Researcher: The target is the ParE-like toxin domain-containing protein, from a virus.
Target sequence: MKKQVQLINGNFMRLHYKPQKKIIEKATKVANDFVSGTVRPRKLSNGLFQVLDISRTERIVIDKEKQIHLMSHEKYNDFVNQR
Starting nanobody, numbered straight along the chain: QVQLQESGGGSVQPGGSLTLSCAASGYTFNNLIMGWFRQAPGKENEGVAAILIAFDLTTYADSVKGRFTISRDNAKDTVYLRMNSLKPEDTAIYYCASGFALRLRRSDFRYWGQGTQVTVSS

Computed backbone of the complex, before any changes:
Amino acid sequence: MKKQVQLINGNFMRLHYKPQKKIIEKATKVANDFVSGTVRPRKLSNGLFQVLDISRTERIVIDKEKQIHLMSHEKYNDFVNQR
Amino acid sequence: QVQLQESGGGSVQPGGSLTLSCAASGYTFNNLIMGWFRQAPGKENEGVAAILIAFDLTTYADSVKGRFTISRDNAKDTVYLRMNSLKPEDTAIYYCASGFALRLRRSDFRYWGQGTQVTVSS
Repeated sequence: MKKQVQLINGNFMRLHYKPQKKIIEKATKVANDFVSGTVRPRKLSNGLFQVLDISRTERIVIDKEKQIHLMSHEKYNDFVNQR
Repeated sequence: QVQLQESGGGSVQPGGSLTLSCAASGYTFNNLIMGWFRQAPGKENEGVAAILIAFDLTTYADSVKGRFTISRDNAKDTVYLRMNSLKPEDTAIYYCASGFALRLRRSDFRYWGQGTQVTVSS
């Protein structure tokens, strides 16, 4: 697998690209808030993914196995539109 | 579960240089966010520099930008703080830490070393 970063409580976030500093700073905070239950993601209409917005283009995606992914706009579109 | 061991502290004259080292164990090094914090007598603990190991992404306190460099050696599971142009106000106990966000906030860092003293004086 590609790169990842440790989160709280034995969780990690998979990094699908090299993020800019502002993005990873916000993304690690938001991901840890999700893990601690203080933020709720939105559900996509297909029921397969939950999403936390980081910027206009970057997203955190939580898949059905509860894995946490940081994605750029292009990676997000490719990921959520596949089977 | 992350264990951190600092080394490299000491005394230098103003304008001098010093490099601190922090060896990490007990977890996969490439998944870590590591940082350096310092505490001077009578002052609050402050963040100095941090690094997301996986991508070599770094951030620095404004007070040390251009003078200090944080870096990593993945073969040795070690992070370094190279400190140049040292000033008396850099005198502090320097702590290596590992945490969960790439920002210089003490509350984001859970695992801490024992500290190493840096003294800048003539």
Every structure and outcome here is computed by a prediction model, and none has been tested at the bench.

Researcher: Position 33 is in CDR1 and position 102 in CDR3. Is binding better after I to V at position 33 together with L to R at position 102, or not?

Modeller: Not. Predicted binding is far worse than for the starting design. There, the binder's I33 rests against the target's V5, and its L102 against I24 on a target helix. With both substitutions the model can't settle on how the binder sits, so there are no new contacts to read. I to V is a small change, while L to R puts a charge where a greasy side chain met I24. That makes R102 the likelier problem, but only by inference, since the two come together.

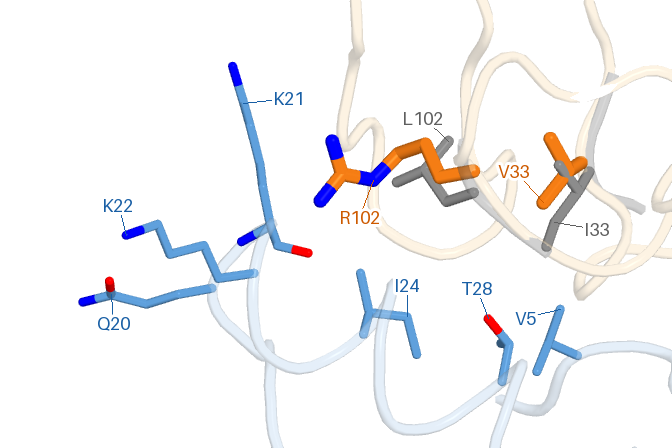
Close-up of I to V at position 33 and L to R at position 102, near the target's V5, I24 and T28, with the old side chains gray, the new ones orange and the target's residues blue. These views use one predicted model apiece and draw its polar contacts as dashes; a bond that most other predictions lack is treated as absent in the text.

Researcher: Next, CDR2. Is binding to the target preserved in the variant with L to K at position 57?

Modeller: No, it's strongly reduced in the prediction. In the starting design, still the best design so far, L57 packs against the target's K18 and P19. With K57 the model loses its confidence in the placement. This substitution is alone, so the drop belongs to it. The likely reason is charge: a positive side chain is brought up to a target surface that already carries K18, with K21 close by.

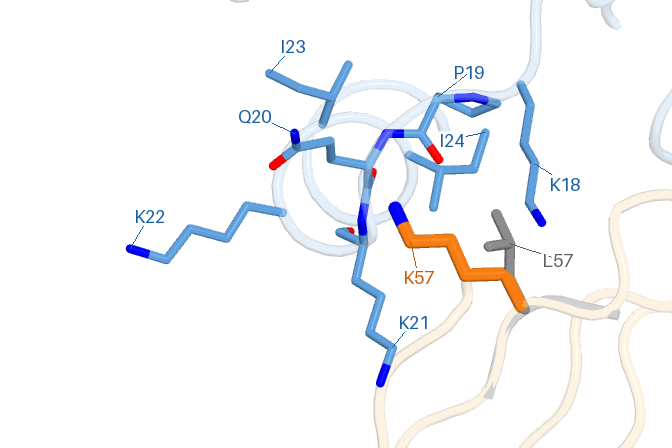
Close-up of L to K at position 57, near the target's K18, P19, K21 and I24, with the variant laid onto the earlier design's pose.

Researcher: I'm deciding whether to order the variant with A to I at position 101 and R to N at position 103, both in CDR3. Does it bind the target better or worse than the best design so far?

Modeller: Better; predicted binding improves, and both substitutions carry forward. A101 only grazes the target's T28, whereas I101 packs against T28 and K29 on the helix. R103 gives up its contact with the target's E25, and N103 makes no steady contact in its place. The neighbouring L102 also loses its touch on I24. The gain may come from the larger greasy side chain at 101, though the pair can't be separated here.

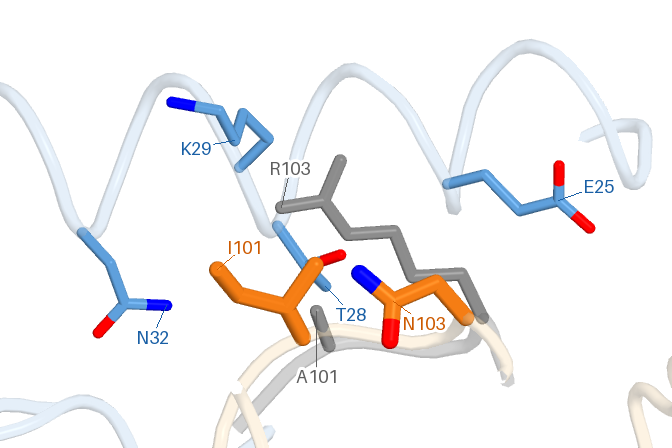
Close-up of A to I at position 101 and R to N at position 103, near the target's E25, T28, K29 and N32.

Researcher: What are N to P at position 31, in CDR1, and L to N at position 52, in CDR2, likely to do to binding?

Modeller: Likely diminish it, and by a lot. In the best design so far, N31 packs on the target's Q4 and F12 and pairs backbone to backbone with Q6, while L52 packs on V5 and I24. The variant gets no trustworthy placement. Proline's rigid ring is probably a poor fit where the backbone itself does the pairing, but the polar N52 could equally be to blame.

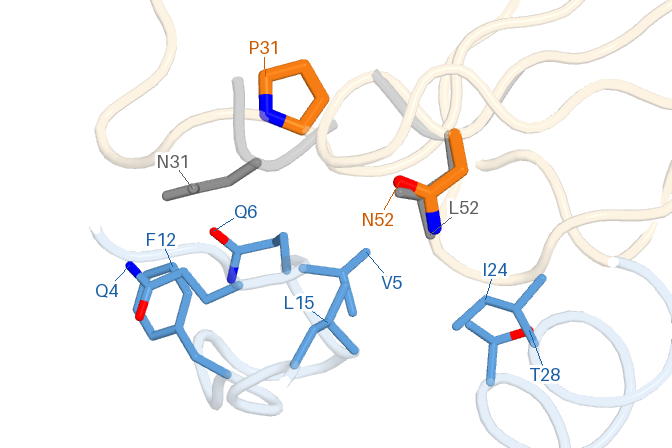
Close-up of N to P at position 31 and L to N at position 52, near the target's Q4, V5, Q6, F12 and I24, with the variant laid onto the earlier design's pose.

Researcher: Would N to Q at position 31 with F to L at position 55, in CDR2, be considered an affinity-maturing change?

Modeller: No, it's predicted to erode affinity severely. F55 has the widest reach in the binder, touching the target's K3, L15, Y17, K18 and P19. After the double substitution the model no longer finds a reliable pose. L is smaller than F and has no ring, so it probably covers less of that surface, though Q31 changes at the same time.

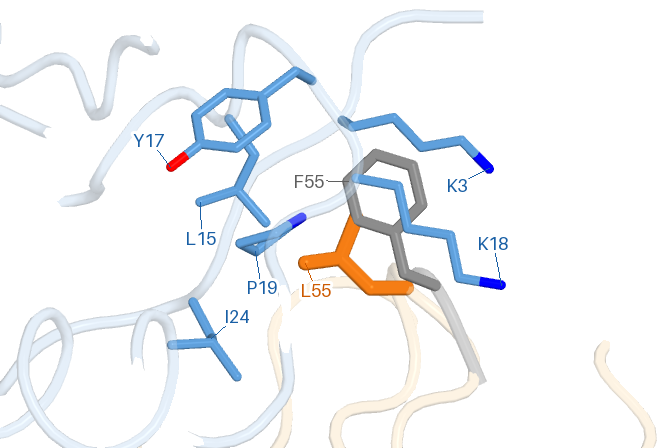
Close-up of F to L at position 55, near the target's K3, L15, Y17, K18 and P19, with the variant laid onto the earlier design's pose.

Researcher: How does F to K at position 100, in CDR3, alter the way the binder recognises the target?

Modeller: Recognition worsens greatly in the prediction. F100 lies on the target's strand residues Q6, L7 and I8, and its backbone hydrogen-bonds to N32. With K100 the modelled interface is no longer dependable. As a single substitution it takes the whole blame: a charged side chain is likely a poor partner for L7 and I8.

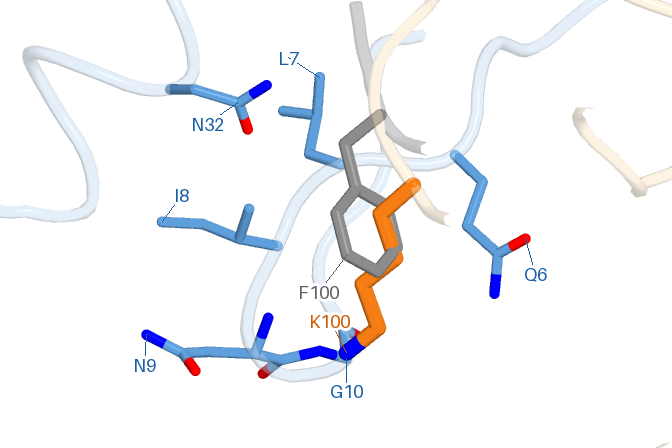
Close-up of F to K at position 100, near the target's Q6, L7, I8 and N32.

Researcher: Back to CDR1. Is binding better after N to K at position 31, or not?

Modeller: Not better; it's predicted to be about the same, so the best design so far keeps N31. K31 still packs on the target's Q4 and adds a hydrogen bond to it, but gives up F12. The backbone pairing with Q6 stays. The gain and the loss may simply offset each other.

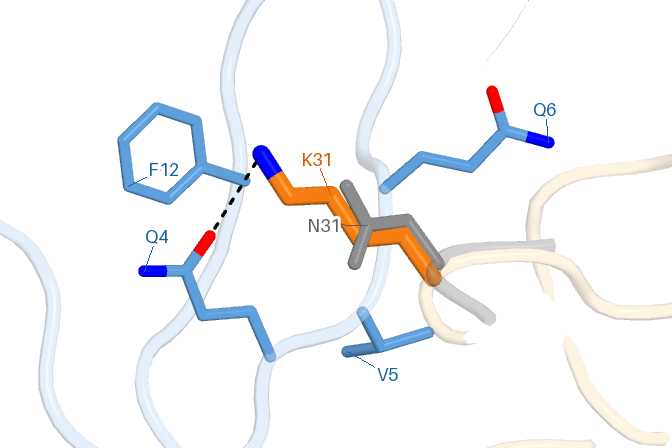
Close-up of N to K at position 31, near the target's Q4, V5, Q6 and F12.

Researcher: Is binding to the target preserved in the variant with F to Y at position 55 and L to H at position 102?

Modeller: No, it's predicted to fall far below the best design so far. F55 holds its five target contacts there, and L102 offers a backbone hydrogen bond to T28. In the variant, neither residue can be placed with confidence. Y keeps the aromatic ring and adds only a hydroxyl, so the contacts don't explain a loss this large, and the pair doesn't say which substitution causes it.

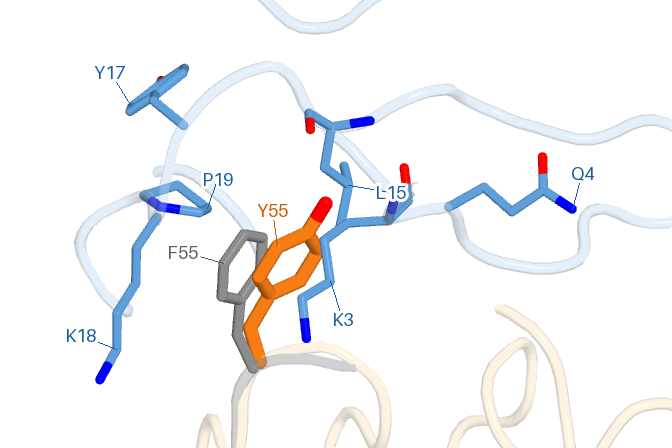
Close-up of F to Y at position 55, near the target's K3, L15, Y17, K18 and P19, with the variant laid onto the earlier design's pose.

Researcher: I'm deciding whether to order the variant with Y to T at position 27 and N to F at position 31, both in CDR1. Does it bind the target better or worse than the best design so far?

Modeller: Neither; the prediction puts it at about the same, and nothing carries forward. Y27 packs on the target's Q6, and the smaller T27 only brushes it. F31 keeps all that N31 had: Q4, F12 and the backbone pairing with Q6. That suggests the side chain at 31 matters less than its backbone.

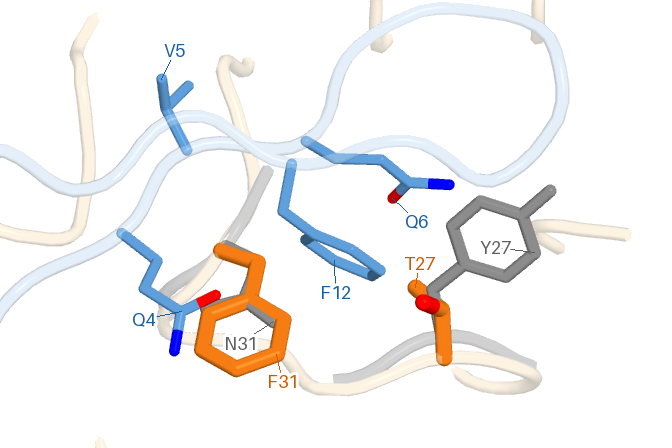
Close-up of Y to T at position 27 and N to F at position 31, near the target's Q4, V5, Q6 and F12.

Researcher: What are L to K at position 57 and F to M at position 100 likely to do to binding?

Modeller: Likely diminish it, again by a wide margin. L57 now touches the target's I24 as well as K18 and P19, and F100 still covers Q6, L7 and I8. The variant yields no pose worth trusting. K57 is harmful alone in the starting design, probably through its charge, so it may account for this result too. M100 can't be judged from this design.

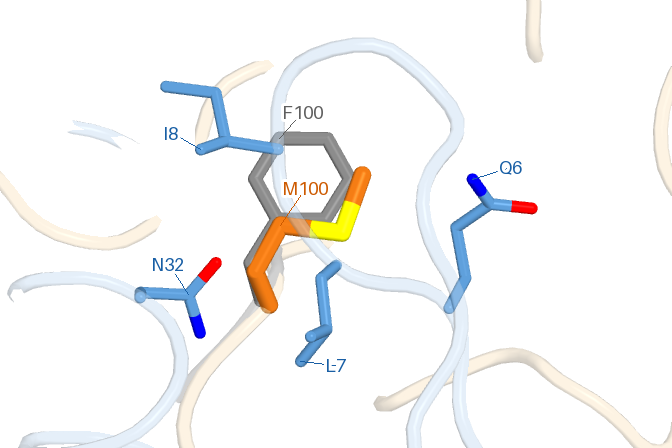
Close-up of F to M at position 100, near the target's Q6, L7, I8 and N32, with the variant laid onto the earlier design's pose.

Researcher: Would N to L at position 31 with L to I at position 52 be considered an affinity-maturing change?

Modeller: No, it's predicted to erode affinity heavily. The contacts at stake are N31 with the target's Q4, F12 and Q6, and L52 with V5 and I24. The model can't position the variant convincingly. Both new side chains are greasy, and I is the same size as L, so the contacts don't explain the drop.

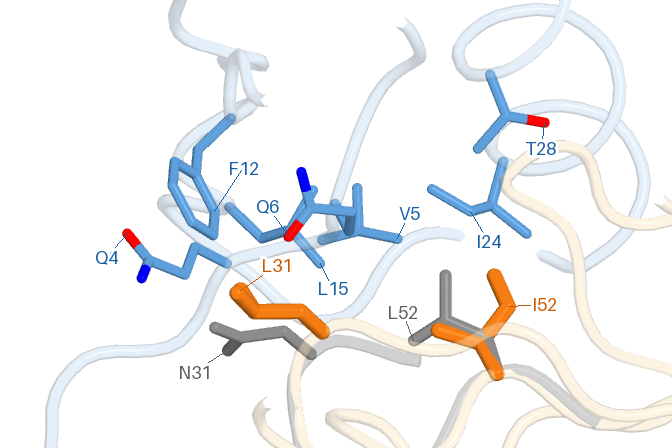
Close-up of N to L at position 31 and L to I at position 52, near the target's Q4, V5, Q6, F12 and I24, with the variant laid onto the earlier design's pose.

Researcher: How do A to V at position 54, in CDR2, and N to S at position 103 alter the way the binder recognises the target?

Modeller: Recognition improves in the prediction, and both substitutions carry forward. V54 still packs on the target's K3 but loses the backbone hydrogen bond A54 made to it. S103 just grazes E25, where N103 had no steady contact. Nearby, L57 swaps P19 for K21. V's extra greasy bulk against K3 may help, but the contact changes are mixed and the two substitutions aren't separated.

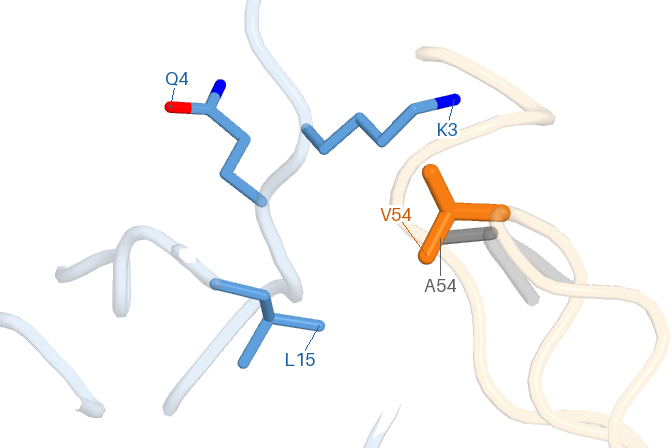
Close-up of A to V at position 54, near the target's K3, Q4 and L15.

Researcher: Is binding better after L to I at position 57, or not?

Modeller: Better, yes, in the prediction, and I57 carries forward. L57 packs on the target's K18, K21 and I24; I57 keeps all three and adds P19. Elsewhere, I33 reaches T28 and L102 reaches E25. There are losses too: N31 leaves F12, T58 drops its backbone hydrogen bond to K21, and R105 drops a salt bridge with E25. The two side chains are equally greasy and equal in size, so the branched shape of I is the likely difference.

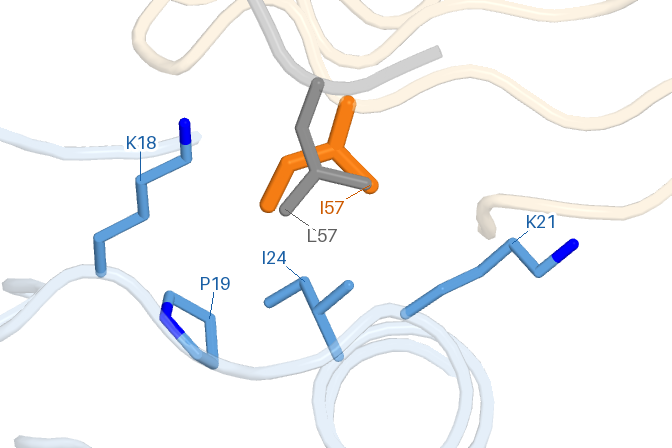
Close-up of L to I at position 57, near the target's K18, P19, K21 and I24.

Researcher: Is binding to the target preserved in the variant with N to A at position 31 and I to A at position 101?

Modeller: No, it's reduced in the prediction, plainly though not drastically. A31 keeps the backbone pairing with the target's Q6 and the contact with Q4, and even touches V5 and F12. A101 only skims T28, where I101 packs on T28 and K29, and I33 loses T28 as well. The lost bulk at 101 is the likelier cause, though the design doesn't isolate it.

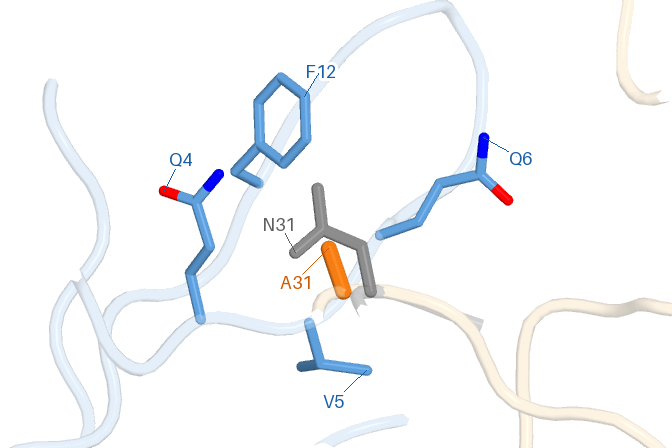
Close-up of N to A at position 31, near the target's Q4, V5, Q6 and F12.

Researcher: I'm deciding whether to order the variant with F to Y at position 100 and I to V at position 101. Does it bind the target better or worse than the best design so far?

Modeller: Neither; it's predicted to be about the same, so F100 and I101 stay. Y100 keeps the target's Q6, L7 and I8 and the backbone hydrogen bond to N32. V101 keeps T28 and K29, and N31 regains F12. Both new side chains resemble the old ones, which probably explains the tie.

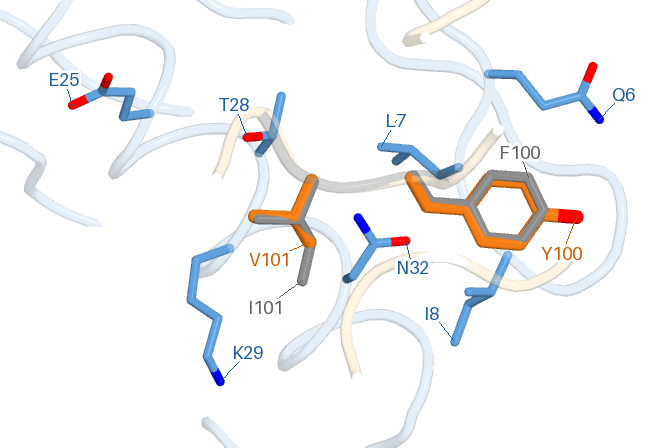
Close-up of F to Y at position 100 and I to V at position 101, near the target's Q6, L7, I8, T28, K29 and N32.

Researcher: What are N to Y at position 31 and F to L at position 55 likely to do to binding?

Modeller: Likely diminish it, once more by a large amount. N31 sits on the target's Q4 and pairs with Q6, and F55 spans K3, L15, Y17, K18 and P19. The variant has no credible placement. L55 also appears in the failed design with Q31, so its smaller, ringless side chain is a reasonable suspect, but it's never tried alone.

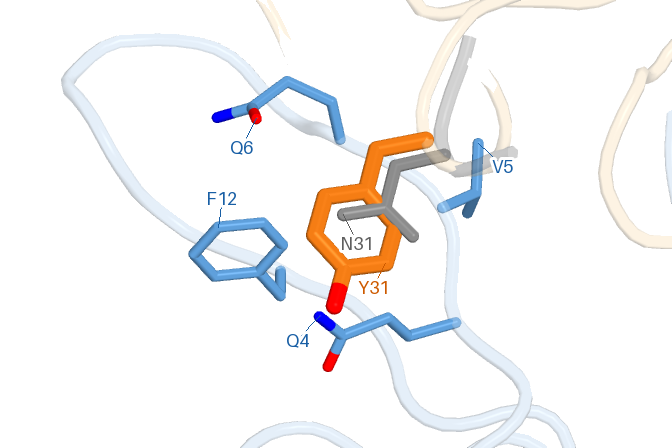
Close-up of N to Y at position 31, near the target's Q4, V5, Q6 and F12.

Researcher: Which design ends up as the overall best?

Modeller: The one with V54, I57, I101 and S103. It's predicted to bind far better than the starting design, with a confident interface.
Final design: QVQLQESGGGSVQPGGSLTLSCAASGYTFNNLIMGWFRQAPGKENEGVAAILIVFDITTYADSVKGRFTISRDNAKDTVYLRMNSLKPEDTAIYYCASGFILSLRRSDFRYWGQGTQVTVSS

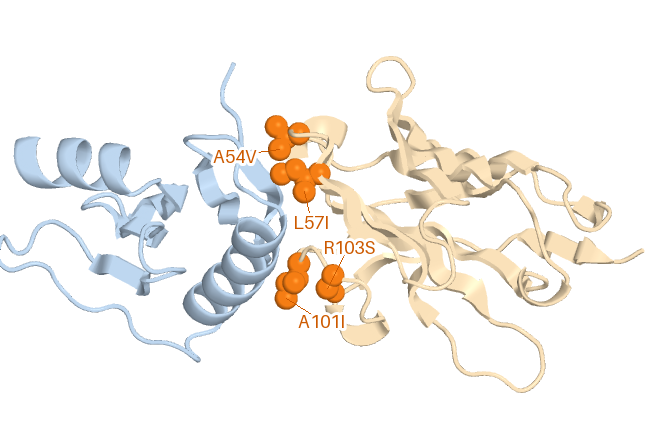
The whole final complex, with the target in pale blue, the binder in pale orange and the side chains that differ from the start as orange spheres.

Researcher: So what does this target want from a binder?

Modeller: The predictions favour a greasy surface running across the target's strands and onto its helix. At 57, they want an uncharged, greasy side chain beside K18, P19, K21 and I24: I beats L, and K is to be avoided. At 100, they favour an aromatic ring over Q6, L7 and I8; F serves, Y appears to as well, and K fails. At 101, a branched greasy side chain such as I or V suits T28 and K29, and A looks too small, though 101 never changes alone.

Researcher: And the less certain positions?

Modeller: Keep F55 over K3, L15, Y17, K18 and P19, and keep L52 on V5 and I24. Every design that changes either is predicted to do far worse, but always with a second substitution. The same doubt covers L102, where R and H both appear in failed pairs. V54 against K3 comes with a gain, shared with S103. Position 31 looks forgiving: K alone, or F alongside T27, changes little while the backbone pairing with Q6 holds. P, Q, L and Y there appear only in failed pairs, so they remain unproven.